Scientist: Let's start with how this antibody sits on its target, an HU family DNA-binding protein from Bacteroidaceae. Residues are numbered sequentially along each chain, target included.

Target: MRKKELLTRIAHKTGKKRDDVRIIVEELIAEMKETMISGENIYIRGFGSFVTKKRASKIARNIKANCGFVVPSHNVAVFKPCKEFAGKVRGTI

Starting design, HC then LC: VH: EVQLVQSGPELKKPGASVKVSCKASGYTITDYFINWVRQAPGQGLEWMGWIATDDGETTYADDFKGRFVFSLDTSVSTAYLQISSLKAEDTAVYYCERQSEESNWGQGTLVTVSS VL: DIQVTQSPSSLSASVGDRVTITCITSTDVFSIINWYQQKPGKVPKLLISGTTNLVPGVPSRFSGSGSGTDFTLTISSLQPEDVATYYCLQLYSLTSTFGQGTKVEIK

Colleague: It covers a helical stretch of the target from K4 to H12 and the loop beyond, G15 to K17, with R18 at the far side. This surface is rich in positive charge, and HC answers with acids: D31 pairs with K17, D54 with R18, D55 with both K4 and R18, and E101 with K16. HC F33 and W50 rest against T8. On LC, I32 covers K13, L94 lies over T8 and R9, and L91, S93 and S96 all hydrogen-bond to H12. Keep in mind that the structures and binding changes we discuss are a model's calculations, not observations.

Scientist: First, S to A at position 93 of LC, in the third CDR. S93 bonds to target H12 through its backbone. Would you keep this variant or drop it?

Colleague: Either way; predicted binding doesn't shift, so the starting design stays the reference. A93 makes the same backbone bond to H12. The serine hydroxyl had no listed contact of its own, which probably explains why losing it costs nothing.

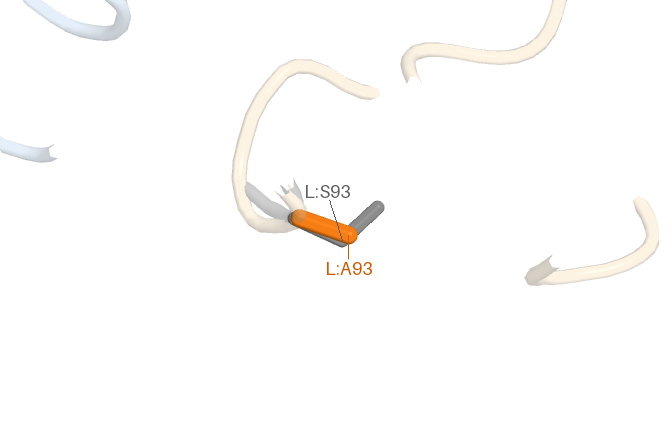
S to A at position 93 of LC, with the old side chain in gray and the new one in orange; no target residue, which would be blue, is close enough to be drawn. Dashes in these pictures mark polar contacts in a single prediction; the text goes by what most predictions agree on, which may be fewer bonds.

Scientist: Now Q to T at position 99 of HC, in the third CDR. The Q99 side chain hydrogen-bonds to the backbone of target H12. What is the expected affinity change?

Colleague: A decrease, and a plain one, so Q99 stays. T99 only grazes A11, H12 and G15. My inference is that the shorter, branched side chain takes up room there without replacing the lost hydrogen bond.

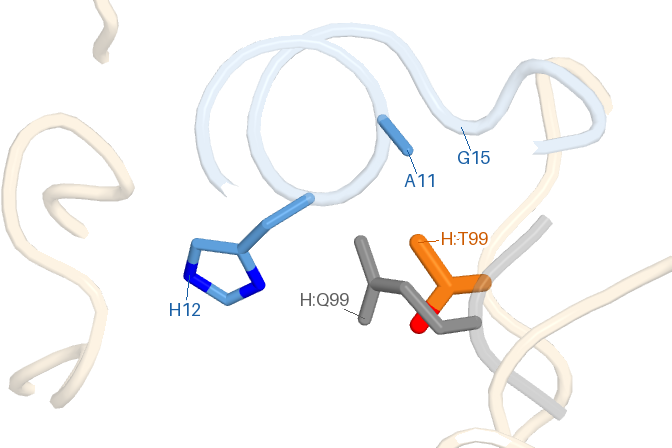
Q to T at position 99 of HC, near target residues A11, H12 and G15.

Scientist: Next, D to Q at position 54 of HC, in the second CDR, where D54 forms a salt bridge with target R18. Is this variant predicted to be the better binder?

Colleague: No, it's predicted worse, and the reference is unchanged. The model can't place Q54 reliably, so its new contacts are unknown. Glutamine is polar but uncharged, so it can't form a salt bridge with R18, and that is the likely cost.

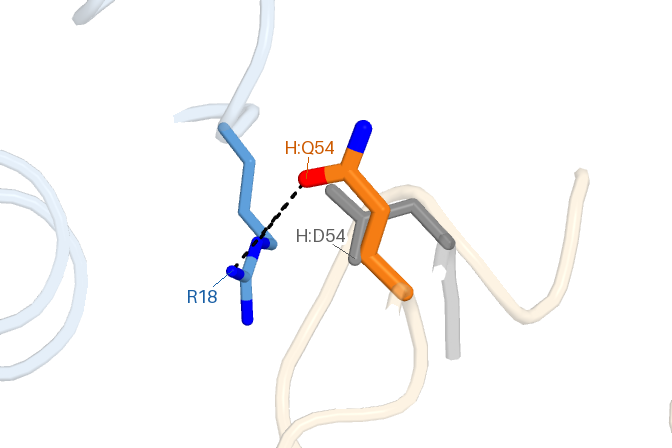
D to Q at position 54 of HC, beside target R18.

Scientist: Back to position 93 of LC, this time S to K. The serine still has just its backbone bond to H12. I'm deciding whether to order this variant. Does it bind better or worse than the reference?

Colleague: Better, by the prediction, so K93 is carried forward. It keeps the backbone bond to H12 and lies along R9, while neighbouring L94 also reaches E5. Two positive charges close together should repel, so the gain probably comes from the longer side chain's added contact, though the contacts don't settle it.

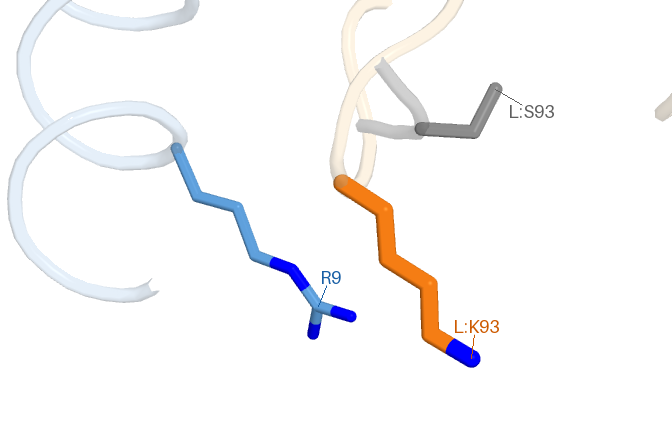
S to K at position 93 of LC, beside target R9.

Scientist: With K93 in place, take S to N at position 100 of HC, in the third CDR. S100 only skims target G15. Is that an upgrade or a downgrade?

Colleague: Neither; it's predicted to be a sideways move, and S100 stays in the reference. N100 has the same faint contact with G15. Trading one small, uncharged polar residue for another probably changes too little to matter.

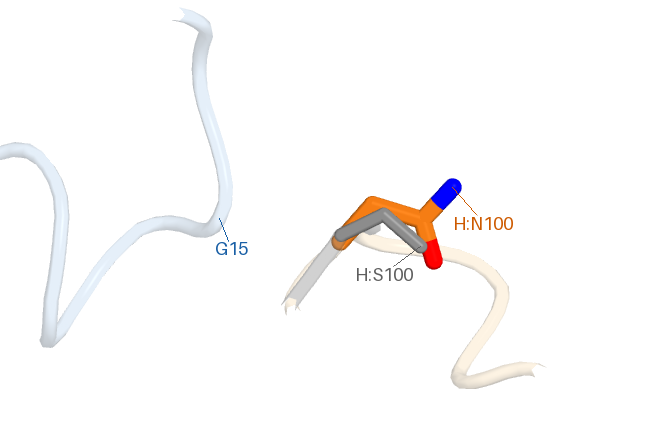
S to N at position 100 of HC, near target G15.

Scientist: Y to K at position 32 of HC, in the first CDR, then. The Y32 ring lies against target K17. Would this variant be a stronger or a weaker candidate?

Colleague: Neither; it's modelled as equivalent, so Y32 remains. K32 gives up the contact with K17, but its side chain hydrogen-bonds to the backbone of G15. One contact may simply make up for the other.

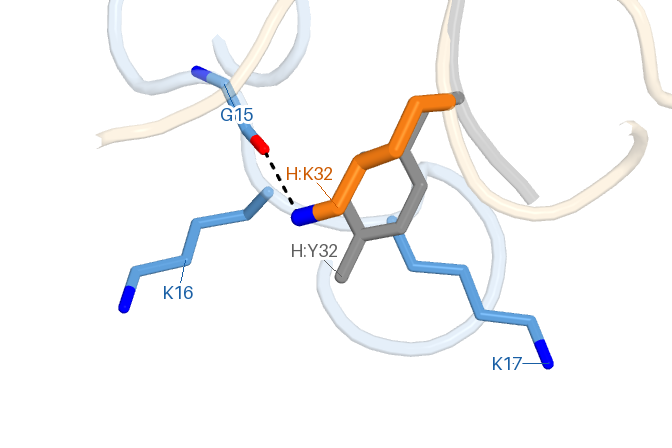
Y to K at position 32 of HC, with target residues G15, K16 and K17.

Scientist: Position 99 of HC again, now Q to G. That removes the side chain that bonds to the H12 backbone. Keep the variant or drop it?

Colleague: Keep it; predicted binding improves, and G99 joins K93 in the reference. G99 itself makes only a light contact with G15. LC L91 now rests against H12 but loses its backbone bond there. So the contact list doesn't explain the gain. Glycine's small size and flexibility may let the loop settle better, but that is a guess.

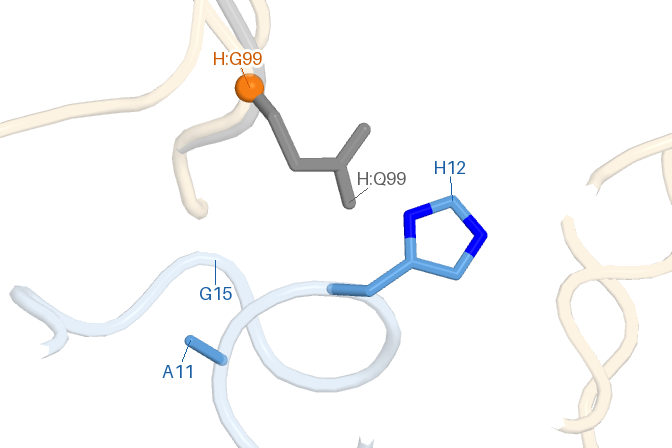
Q to G at position 99 of HC, near target residues A11, H12 and G15.

Scientist: On LC, I to R at position 32, in the first CDR. I32 makes nonpolar contact with target K13. What affinity change do you expect?

Colleague: A decrease, again a plain one, so I32 stays. R32 still lies against K13, but now with positive charge facing positive charge. Nearby Y92 gains a backbone bond to K13, and K93 moves out of R9's charge range, yet neither rescues the variant. Repulsion from K13 is the likely reason.

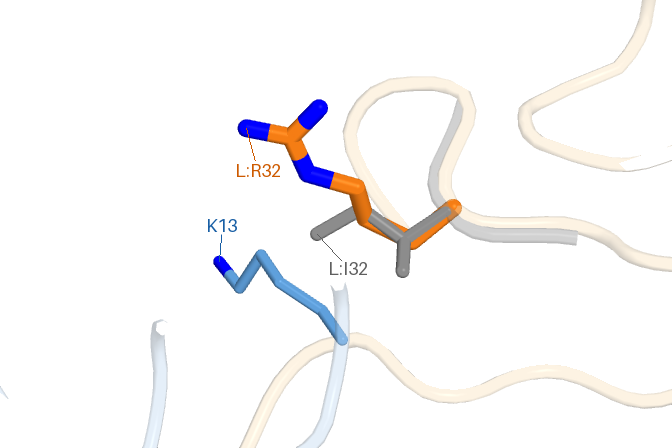
I to R at position 32 of LC, beside target K13.

Scientist: What about K to I at position 93 of LC? In the reference, K93 lies along R9 despite the matching charges. Is the isoleucine variant predicted to be the better binder?

Colleague: No, it's predicted far worse, and K93 stays. I93 has a backbone bond to H12 but no longer touches R9. A bulky, greasy side chain probably suits this charged, polar surroundings poorly, although the contacts alone don't account for so large a drop.

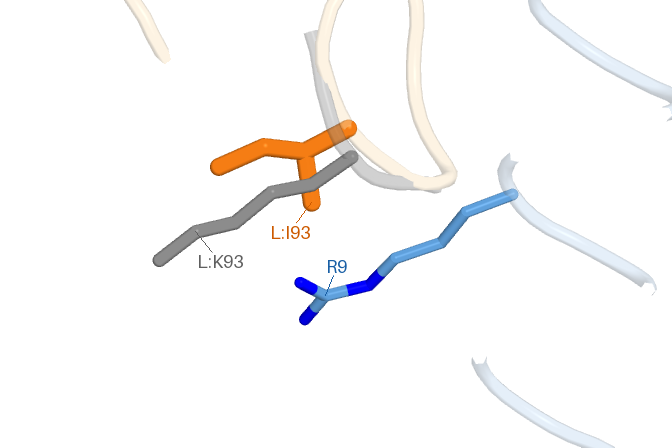
K to I at position 93 of LC, beside target R9.

Scientist: Then F to I at position 33 of HC, in the first CDR. F33 rests against target T8 and R18. If I were ordering this one, would it bind better or worse than the reference?

Colleague: Worse; predicted binding drops sharply, so F33 stays. The model gives no reliable placement for I33, so we can't read its contacts. Isoleucine is still greasy, but it is smaller and has no aromatic ring, so it probably can't cover T8 and R18 in the same way.

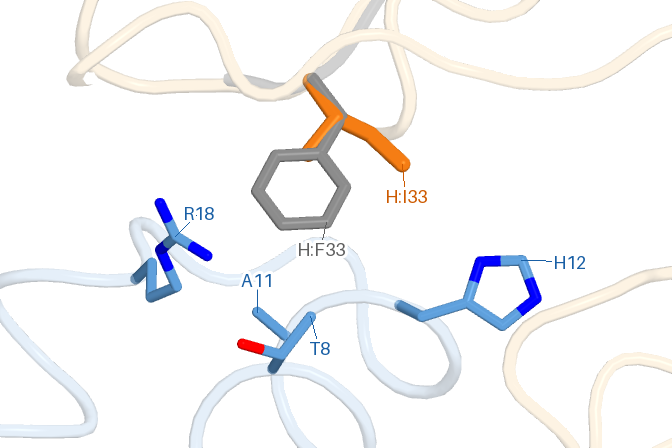
F to I at position 33 of HC, with the variant laid onto the reference's pose and target residues T8, A11, H12 and R18 drawn.

Scientist: Now V to E at position 29 of LC, in the first CDR. V29 has no lasting contact with the target. Upgrade or downgrade?

Colleague: An upgrade, as predicted, so E29 joins K93 and G99 in the reference. E29 forms a salt bridge with target K88, though it also sits near the negative charge of E84. Elsewhere, HC F33 now touches H12, HC W50 hydrogen-bonds to H12, and LC F30 gains a backbone bond to K13. The new charge pair is the likeliest cause, perhaps helped by those shifts.

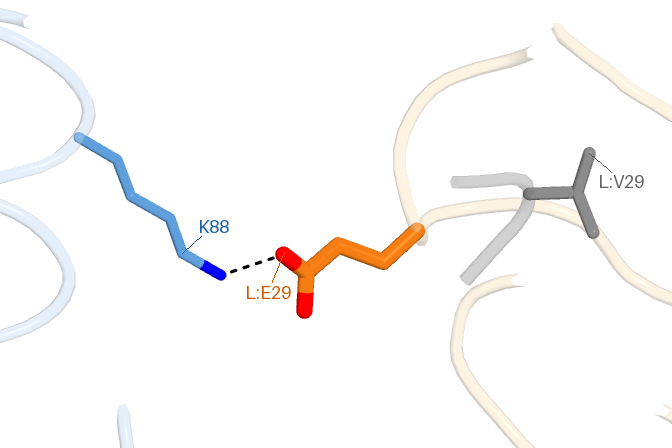
V to E at position 29 of LC, with the old binder laid onto the new pose and target K88 drawn.

Scientist: Next, L to N at position 94 of LC, in the third CDR. L94 covers target E5, T8 and R9. Would this be a stronger or a weaker candidate?

Colleague: Neither; it's predicted equivalent, and L94 stays. N94 makes only slight contact with R9 and H12, so the lost coverage would suggest a penalty that doesn't appear. K93 also moves away from R9's charge, which might offset some of the loss, but the contacts don't settle it.

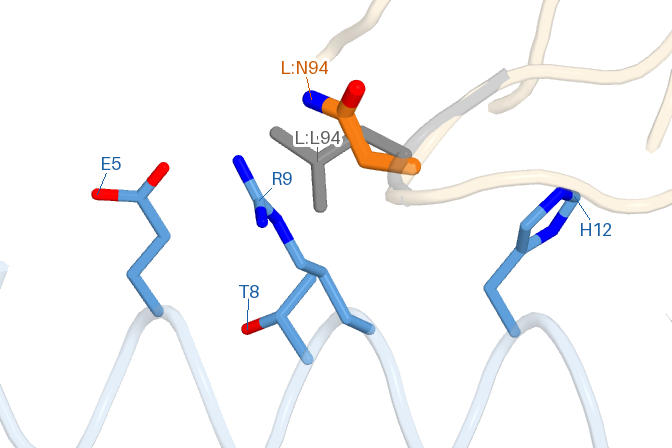
L to N at position 94 of LC, with target residues E5, T8, R9 and H12.

Scientist: Position 100 of HC once more, S to R this time. The serine still only skims G15. Keep or drop?

Colleague: Drop it; predicted binding suffers, and S100 stays. R100 touches G15 no more firmly than serine does. It does bring a large positive side chain to a loop that already carries K16 and K17, so charge repulsion is a reasonable suspect.

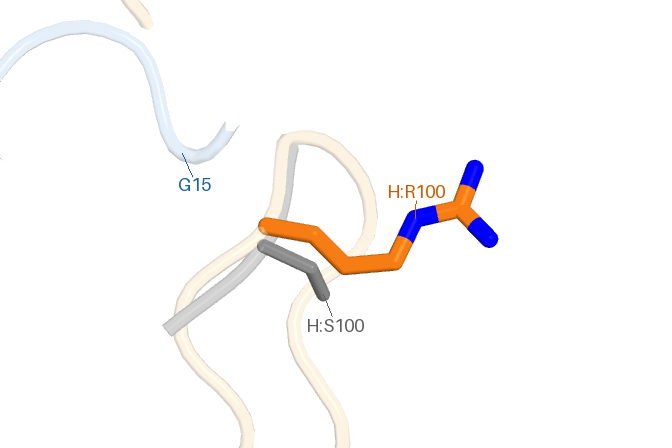
S to R at position 100 of HC, near target G15.

Scientist: E to D at position 57 of HC, in the second CDR. In the current reference, E57 forms a salt bridge with target R18. What is the expected affinity change?

Colleague: None to speak of, so E57 stays. D57 keeps the negative charge but is shorter, and it has no lasting contact with the target. HC D54 and D55 also pair with R18 in the reference, which may be why losing this third partner matters so little.

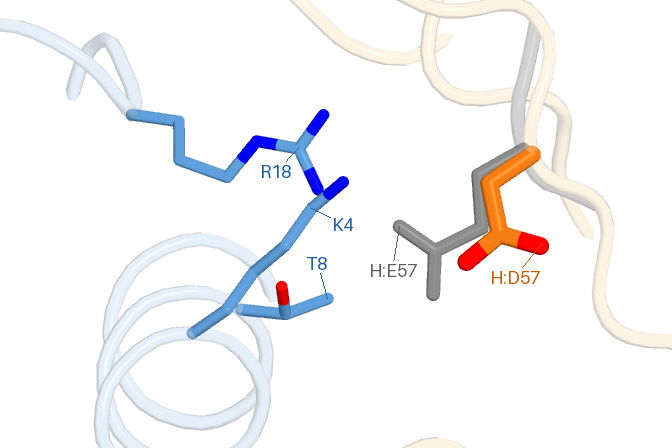
E to D at position 57 of HC, with target residues K4, T8 and R18.

Scientist: And K to G at position 93 of LC, which takes away the side chain lying along R9. Is this variant predicted to be the better binder?

Colleague: No, it's predicted comparable, so K93 stays. G93 only lightly touches R9, H12 and K13. Losing the contact with R9 may be balanced by losing the charge repulsion there.

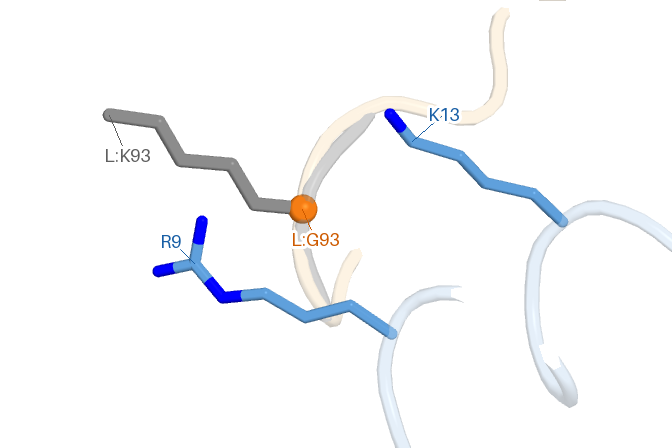
K to G at position 93 of LC, with target residues R9 and K13.

Scientist: So which design comes out best?

Colleague: The one with three swaps: S to K at position 93 of LC, Q to G at position 99 of HC, and V to E at position 29 of LC. It is predicted to bind far better than the starting design, with moderate confidence in its modelled interface.

Final design, HC then LC: VH: EVQLVQSGPELKKPGASVKVSCKASGYTITDYFINWVRQAPGQGLEWMGWIATDDGETTYADDFKGRFVFSLDTSVSTAYLQISSLKAEDTAVYYCERGSEESNWGQGTLVTVSS VL: DIQVTQSPSSLSASVGDRVTITCITSTDEFSIINWYQQKPGKVPKLLISGTTNLVPGVPSRFSGSGSGTDFTLTISSLQPEDVATYYCLQLYKLTSTFGQGTKVEIK

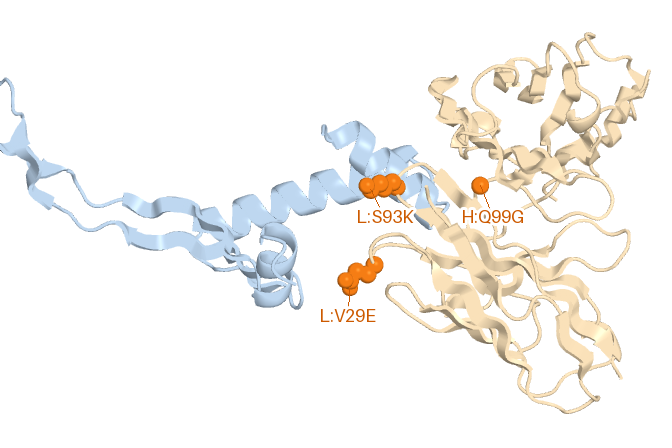
The whole final complex, with the target in pale blue, the binder in pale orange, and the side chains that differ from the start as orange spheres.

Scientist: What does this target want from a binder?

Colleague: Above all, the predictions favor negative charge against its lysines and arginines. On HC, keep D54 facing R18. D31, D55 and E101 also pair with positive residues, though no swap tests them. Position 57 accepts either acid. On LC, E29 facing K88 is favored over valine.

Next comes aromatic and nonpolar cover. Keep F33 on HC, since isoleucine is predicted to be far worse. W50 beside it touches T8 and H12 but is untested. Keep I32 on LC over K13.

Other positions are more forgiving. HC 32 accepts tyrosine or lysine, and LC 94 accepts leucine or asparagine. At HC 99, glycine is favored over glutamine, and threonine is disfavored. At LC 93, lysine beats serine in the starting design, yet glycine matches lysine later, so the lysine side chain may not be essential.

As for what to avoid, the predictions disfavor arginine at HC 100 and LC 32, and isoleucine at LC 93. Added positive charge isn't always harmful, as K93 shows, but it needs a good reason on a surface this positive.